The starting design is a nanobody (VHH) modelled against a DinB-like domain-containing protein from Bacteroidota, and it meets the target with all three CDR loops and part of its framework.

Target sequence: MNDVALANQPTKELFIKMVVDAWNASTNQVTKLFDELSDEQIMAEAAPGRNTGIYLLGHLTAVTDRMLPLLGLGERSYAQLDKPFLATPDKSGQEIPSVQELKQYWKEANAKLSAAIATVSPDEWLAKHTSVSAEDFAKEPHRNKLNVLMNRTNHQSTHYGQLIYLKPKN

Starting nanobody sequence: QVQLVESGGGLVQPGGSLRLSCVASGFTSNEVIMNWFRQAPGKEREFVAGVLVDADLTYYADSVKGRFTVSRDDAKNTVYLQMNSLKPEDTGVYYCKRIYLDFFDDLWGQGTQVTVSS

Predicted structure:
Amino acid sequence: MNDVALANQPTKELFIKMVVDAWNASTNQVTKLFDELSDEQIMAEAAPGRNTGIYLLGHLTAVTDRMLPLLGLGERSYAQLDKPFLATPDKSGQEIPSVQELKQYWKEANAKLSAAIATVSPDEWLAKHTSVSAEDFAKEPHRNKLNVLMNRTNHQSTHYGQLIYLKPKN
Amino acid sequence: QVQLVESGGGLVQPGGSLRLSCVASGFTSNEVIMNWFRQAPGKEREFVAGVLVDADLTYYADSVKGRFTVSRDDAKNTVYLQMNSLKPEDTGVYYCKRIYLDFFDDLWGQGTQVTVSS
């Protein structure tokens, strides 16, 4: 039994809500930005020599899709994105989907994740995620499903900050 | 603190072989990408080869395909790069990189020199 599981129910629910709300806000920011950018802007590098918008769109889609099995909430829909957008660097000569296809995958992956996380109980949020052993979790009880969502929020918001450079000033 | 240490570099004649190792200390996870990069003098660091561990999916740059092989020993938290049929163009500092997907932390080793010269 970990120390967070002993917290009173209203406090536990409050902290879970805070983390889930931050994830949703981050996701909404990214979605709004990709909806505002033209295909030409998405194909450009965020800064000279850095990742393109299309790479980051595919990358964030793959990461969102990977969260389903990591949280124990379902299986991958877009595992084919892992090689071009997660495992290998941008501009590696990989065959990739169009901007329009990736935008669709992004929206579908997020809709599926949103529906799935709505079913998660407070106790399940504090259970270990699927990539940590029970032995390691006993030693490191912070490696729970809520921590995954928090880390993904940080990761996504970092890339959001990179993606902003695709927009012209005002 | 998690650290990556490369070893196995050296001077070898064209056509020769070397085996590089990259050992990680501490943290373990099967949600990890293990990549090798190299950097020739005056050039940018370039991707060489790697593995997405949970899918057991290996991948290679075109310039090394068929000559280099990635393997790993999970019990030792080690990834290997077997380099065969070495060419002078393979000369450079070889770096391992790990991306832990649980919390997206990128780690780089300090590098090991490979020199292919007659």
């Amino acid at each position: 039994m970990n120390d967070v599981a002993l917290a009173n129910q209203p406090t536990k629910e409050l902290f879970i809500k805070m983390v889930v709300d931050a994830w949703n806000a981050s996701t909404n920011q990214v979605t709004k930005l990709f909806d505002e950018l033209s295909d030409e802007q998405i194909m450009a590098e965020a800064a000279p020599g850095r990742n393109t918008g299309i790479y980051l769109l595919g990358h964030l889609t793959a990461v969102t899709d990977r969260m389903l099995p990591l949280l124990g909430l379902g299986e991958r829909s877009y595992a084919q994105l892992d090689k071009p957008f997660l495992a290998t660097p941008d501009k590696s000569g990989q065959e990739i989907p169009s901007v329009q296809e990736l935008k669709q995958y992004w929206k579908e992956a997020n809709a599926k994740l949103s529906a799935a996380i709505a079913t998660v109980s407070p106790d399940e949020w504090l259970a270990k995620h699927t990539s940590v052993s029970a032995e390691d979790f006993a030693k490191e009880p912070h490696r729970n499903k809520l921590n995954v969502l928090m880390n993904r929020t940080n990761h996504q918001s970092t890339h959001y900050g990179q993606l902003i450079y695709l927009k012209p000033k005002n | 603190q998690v650290q990556l240490v490369e070893s196995g570099g050296g001077l070898v004649q064209p056509g020769g072989s070397l085996r590089l190792s990259c050992v990680a200390s501490g943290f373990t996870s099967n949600e990890v990408i293990m990549n090798w990069f190299r950097q020739a003098p005056g050039k940018e660091r370039e991707f060489v080869a790697g593995v997405l561990v949970d899918a057991d999916l290996t991948y290679y740059a075109d310039s090394v395909k068929g000559r280099f092989t990635v393997s790993r020993d999970d019990a030792k938290n080690t990834v290997y790069l077997q380099m065969n049929s070495l060419k002078p163009e393979d000369t450079g500092v070889y770096y391992c990189k790990r991306i832990y997907l649980d919390f997206f932390d990128d780690l780089w080793g300090q590098g090991t020199q490979v020199t292919v010269s007659s």

Numbering is sequential along each chain and follows no antibody scheme. The nanobody's CDR1 reaches the target's R66, L70, S131 and R143, while CDR3 lies against helical residues V63, R152 and H155. CDR2 meets the target's R66, D82 and K83, and joins CDR1 and framework residues F37 and F47 in covering the target loop from L86 to P89.

All structures and outcomes here are computed, from scoring predicted interfaces, and none is measured. Mutations are always in the nanobody, and each variant is compared with its parent, the best design up to that point.

We begin with E31S in CDR1, where the glutamate forms a salt bridge with the target's R66 and rests against L70 and S131. Predicted affinity is higher, and this variant becomes the parent. The serine has no lasting contact, and neighboring N30 loses its hydrogen bond to the target's S131. Lost contacts do not explain a gain, but partly burying a carboxylate may cost more than its salt bridge repays.

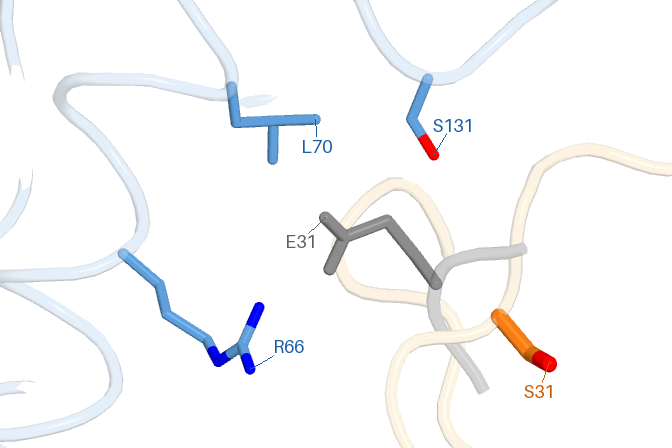
E31S beside target R66, L70 and S131, with the old side chain in gray, the new one in orange and target residues in blue. Here and below, any dashes link polar atoms that lie close in one sampled model; some don't hold up in repeat predictions, and the text doesn't count them.

Next is F27V/I33L/D54N. In CDR1, F27 grazes the target's E140 and R143, and I33 packs against L86 and A87. In CDR2, D54 pairs with the target's R66 while lying near the like-charged D82. The variant scores far below the parent. V27 makes no stable contact, L33 keeps only A87, and neutral N54 merely brushes R66. Losing the salt bridge is a plausible cause, though packing is lost too.

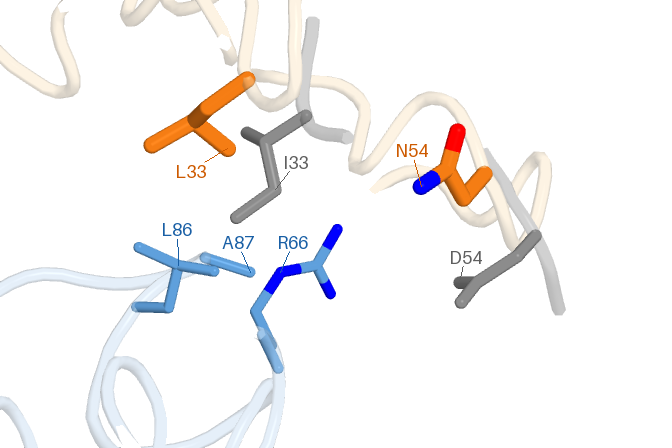
I33L and D54N with target R66, L86 and A87.

S29I/D102Y/F103Y alters CDR1 and CDR3. S29 lightly touches the target's S131 and R143, as F103 does N151 and R152. D102 forms a salt bridge with the target's R143 and hydrogen bonds to H129 and, through backbone, N151. Predicted affinity is much lower. The pose shifts, with Y102 lying against the target's V63, R152 and H155 and hydrogen bonding to R66. Y103 packs on N151, while I29 has no steady partner. The ring at 102 may be too large for the aspartate's place.

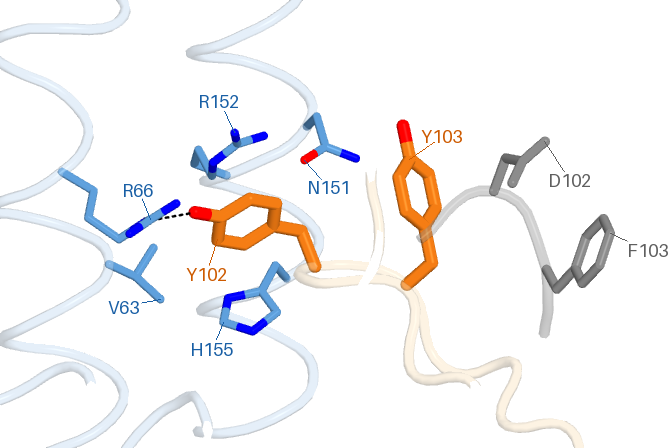
D102Y and F103Y with target V63, R66, N151, R152 and H155, the parent overlaid on the new pose.

F27Y adds a hydroxyl to the CDR1 ring that skims the target's E140 and R143. This mutation is predicted to impair binding severely. The tyrosine keeps only a faint contact with R143, and so small a change in contacts does not account for so large an effect.

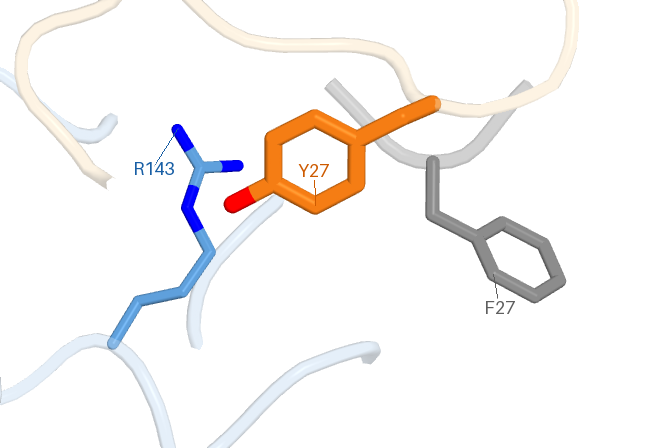
F27Y near target R143, the parent overlaid on the new pose.

Consider S29N/Y59F/D102F. S29 sits at the edge of the target's S131 and R143, Y59 in CDR2 covers K83, A87 and T88, and D102 engages H129, R143 and N151. By the score, the variant is greatly inferior. F59 preserves the tyrosine's packing and N29 grazes R143, but the pose shifts and F102 lands on the target's V63, R152 and H155. The nanobody's N35 and L101 lose their hydrogen bonds to A87 and R152. The resemblance to the Y102 variant suggests that a ring here displaces the loop, although neither mutation is tested alone.

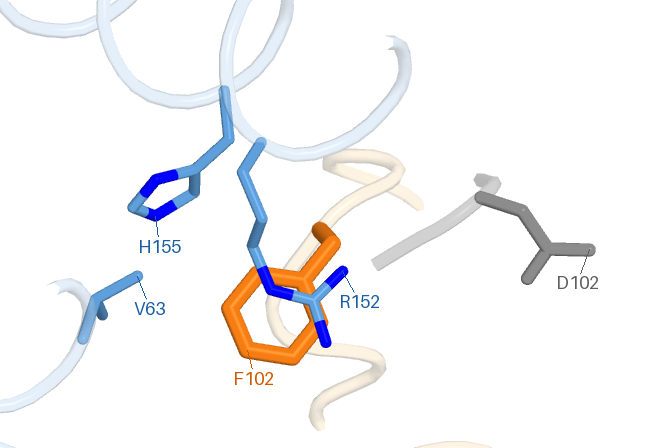
D102F with target V63, R152 and H155, the parent overlaid on the new pose.

L52Q puts an amide in place of a CDR2 leucine that packs against the target's D82. Predicted affinity falls far below the parent's. The glutamine keeps that contact and even adds a hydrogen bond to D82. A polar group must shed water to enter an interface, and the new bond probably fails to cover that cost.

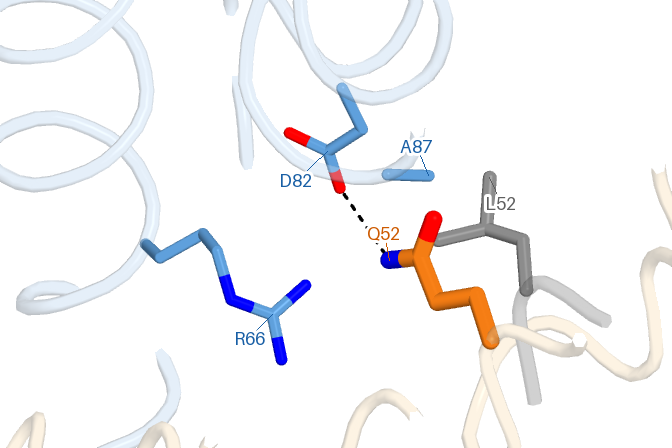
L52Q among target R66, D82 and A87.

In Y59V/L101Y/F103A, the starting points are Y59 on the target's K83, A87 and T88, L101 with a backbone hydrogen bond to R152, and F103 just reaching N151 and R152. The combination scores below the parent. V59 keeps the same partners, Y101 reaches the target's R66 and L70, and A103 makes a backbone hydrogen bond to N151. However, the nanobody's I33 and N35 both let go of A87, so the new contacts may come at the expense of that loop.

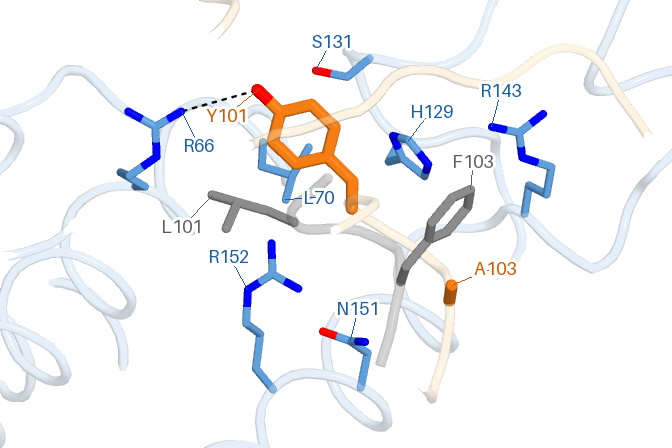
L101Y and F103A with target R66, L70, N151 and R152.

F104Y changes the CDR3 phenylalanine that rests on the target's H155. It is predicted to impair binding. The tyrosine stays on H155 and extends to H159, but its hydroxyl finds no hydrogen bond partner, which may make it costly to bury.

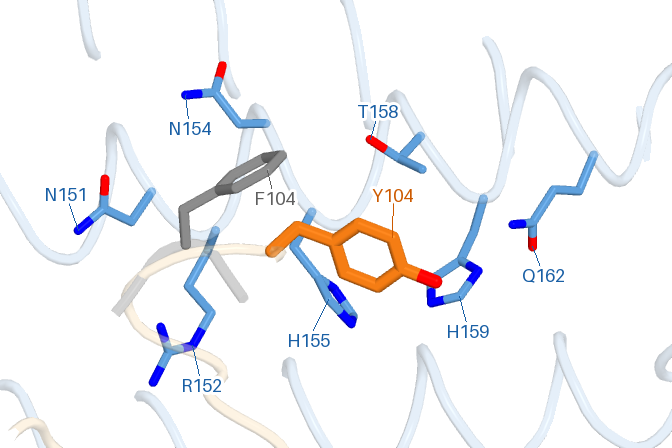
F104Y with target R152, H155 and H159.

F104W replaces the same ring on the target's H155 with a larger one. Predicted affinity is essentially unchanged, so the parent stays. Tryptophan spreads across the target's V63, L86, R152 and H155 and hydrogen bonds to H155. The site can evidently hold a large side chain, but the cost of fitting it may cancel the extra contact.

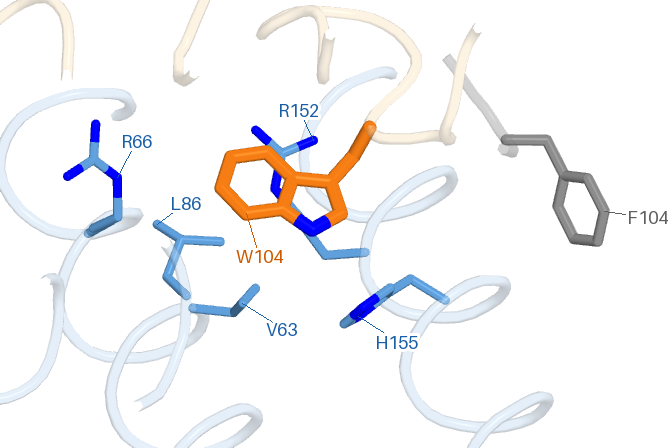
F104W with target V63, L86, R152 and H155, the parent overlaid on the new pose.

F27D/T28E/D54E places acids at a position that grazes the target's E140 and R143 (F27), one with a backbone hydrogen bond to R143 (T28), and one already paired with R66 (D54). The variant is far inferior by the score. D27 has no stable contact, E28 only brushes the target's D136, and E54 retains the salt bridge. New negative charge near the target's acidic D136 and E140 could be unfavorable, but this variant cannot separate the causes.

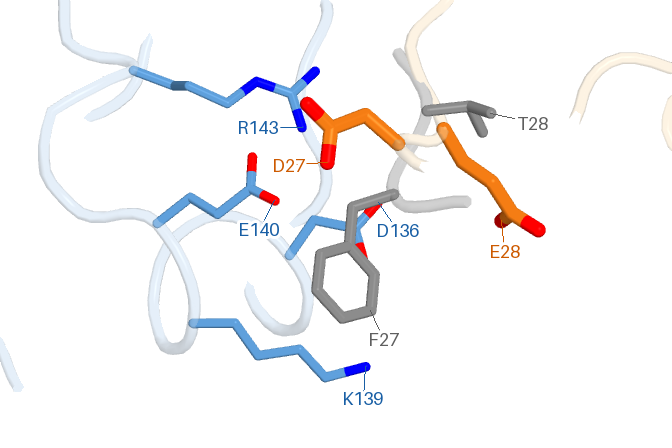
F27D and T28E near target D136, K139, E140 and R143.

D54E alone lengthens the acid that pairs with the target's R66 close to D82. Predicted affinity is much lower. The salt bridge survives, and the nanobody's N30 gains contact with S131, so the contacts offer no explanation. Aspartate's shorter reach may simply suit the geometry better. This mutation could by itself account for much of the previous variant's loss.

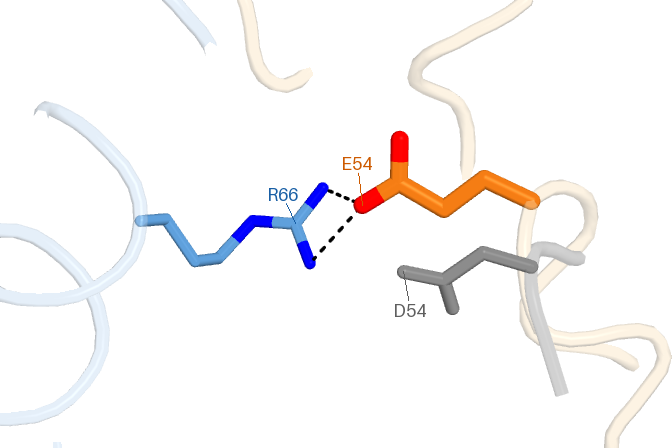
D54E beside target R66.

Y100V shrinks a CDR3 residue that has no steady contact with the target. It scores level with the parent and is not kept. Valine makes no contact either, although the nanobody's S31 picks up a hydrogen bond to R66. Position 100 appears to contribute little directly.

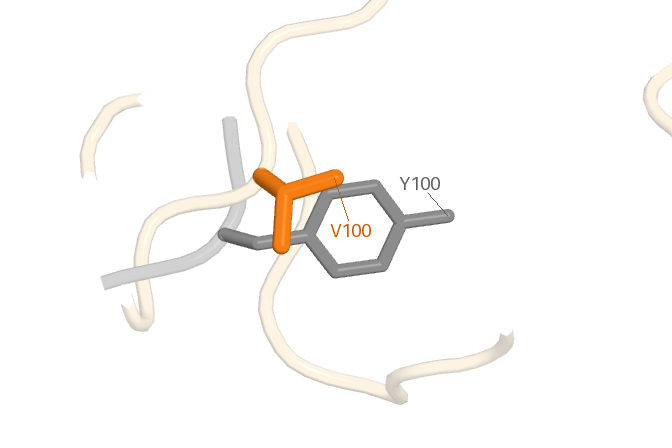
Y100V, with no target residue close enough to show.

D102V removes the aspartate's salt bridge to the target's R143 and its side-chain hydrogen bond to H129. The mutation is predicted to improve binding and is carried forward. Valine packs against the target's L70 and H129 and makes a backbone hydrogen bond to R152, while the nanobody's S31 now bonds to S131. A compact nonpolar side chain probably fits here without the cost of burying a charge or the displacement seen in the aromatic variants.

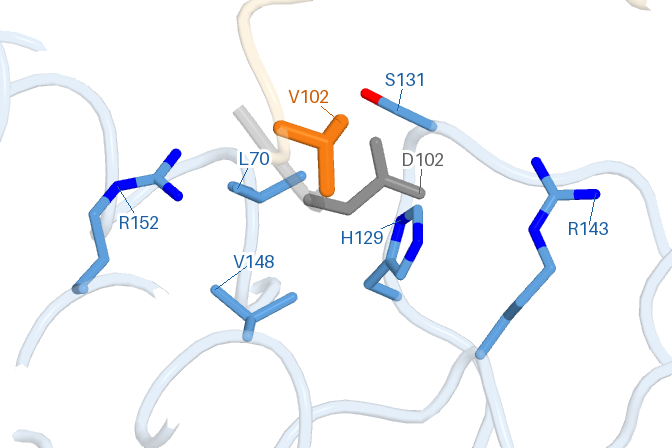
D102V with target L70, H129, R143, V148 and R152.

S31L replaces the serine that now hydrogen bonds to the target's S131. Predicted affinity hardly moves, and serine stays. Leucine packs against S131 instead, and the nanobody's F27 loses contact with R143. Since two quite different uncharged residues perform alike, the earlier gain at 31 likely came from removing glutamate.

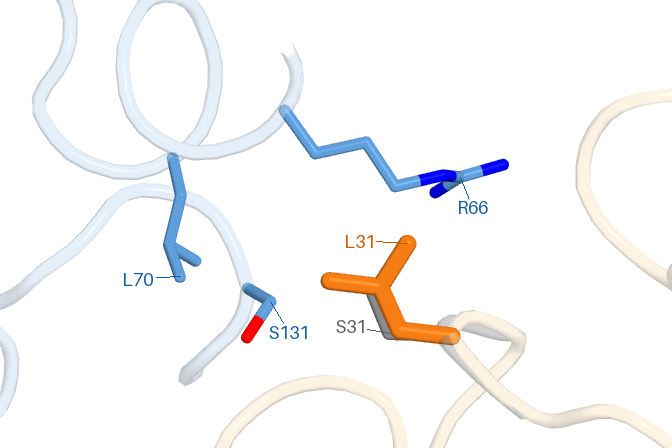
S31L with target R66, L70 and S131.

Now take Y59T/L101I/F103Y. In this parent, Y59 lies on the target's A87 and T88, L101 touches L86 and bonds through backbone to R152, and F103 both packs and makes a backbone bond with N151. The variant scores about the same and is set aside. T59 gains a hydrogen bond to the backbone of the target's A87, Y103 gains one to N147, and I101 keeps the R152 bond. Meanwhile the nanobody's I33 and N35 release A87, so gains and losses may balance.

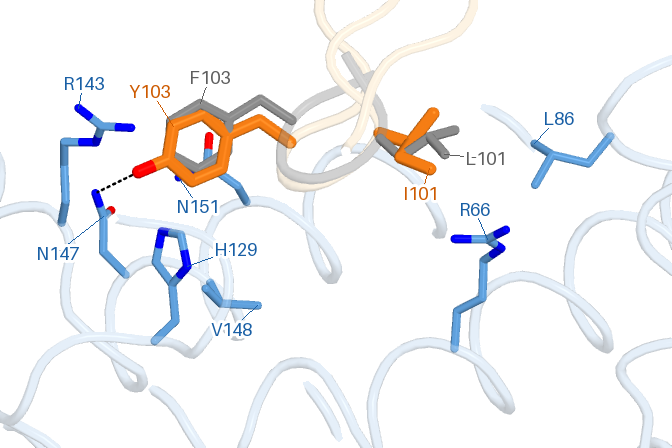
L101I and F103Y with target L86, N147 and N151.

I33V/F103M/F104L trims hydrophobic side chains in two loops. I33 contacts the target's L86 and A87, F103 contacts N151, and F104 now covers V63, L86, R152 and H155. The variant is superior by the score and becomes the parent. V33 keeps both partners, M103 stays on N151, and L104 retains all but L86. The nanobody's V102 also reaches the target's V148, and N30 bonds to the backbone of S131, though a few peripheral contacts disappear. Slimmer side chains may let the loops settle more comfortably, but this comparison credits no single mutation.

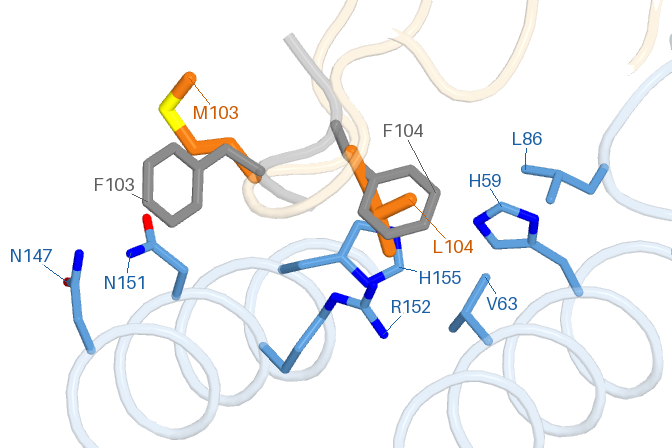
F103M and F104L with target V63, L86, N151, R152 and H155.

L104F restores the ring in place of the leucine lying on the target's V63, R152 and H155. Predicted affinity is lower, so leucine stays. Phenylalanine regains the target's L86, yet the added contact does not pay. This isolates leucine as a contributor in the present background. Because tryptophan earlier matched phenylalanine, shape is a likelier explanation than size alone.

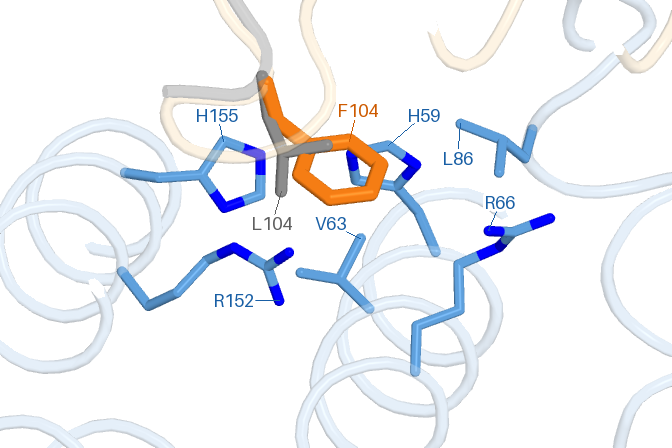
L104F with target V63, L86, R152 and H155.

The best design overall is therefore E31S/I33V/D102V/F103M/F104L. Its predicted affinity is far higher than that of the starting design, and its interface is modelled with confidence.

Final nanobody sequence: QVQLVESGGGLVQPGGSLRLSCVASGFTSNSVVMNWFRQAPGKEREFVAGVLVDADLTYYADSVKGRFTVSRDDAKNTVYLQMNSLKPEDTGVYYCKRIYLVMLDDLWGQGTQVTVSS

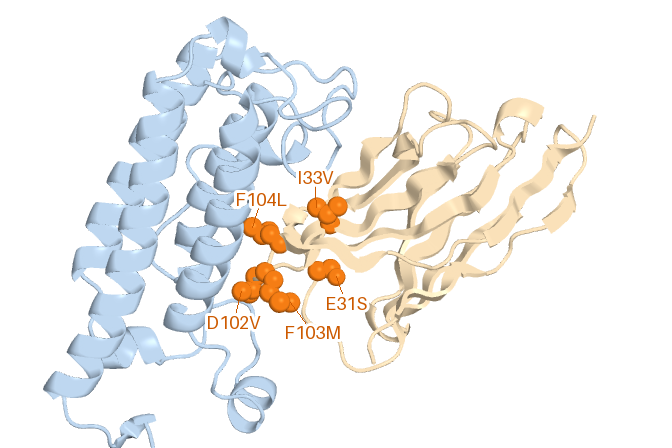
The final complex, with the target in pale blue, the nanobody in pale orange and side chains that differ from the start as orange spheres.

For this target, the predictions favor a CDR3 with modest nonpolar side chains. Valine at 102 sits against the target's H129, V148 and N151, and leucine at 104 against V63, R152 and H155. Methionine at 103 lies on N151, though its own contribution is untested, and positions 101 and 102 make backbone hydrogen bonds to R152. The target's loop from L86 to P89 is held by the nanobody's V33, F47 and Y59, with a hydrogen bond from N35. The predictions also favor keeping phenylalanine at 27, leucine at 52 against the target's D82, and aspartate specifically at 54 for the salt bridge to R66.

They argue against the original acids at 31 and 102, tyrosine at 27 or 104, glutamine at 52, glutamate at 54 and, less certainly, aromatic rings at 102. In these models, an added hydrogen bond or salt bridge is no guarantee of higher predicted affinity, and a well-fitting uncharged side chain often does better.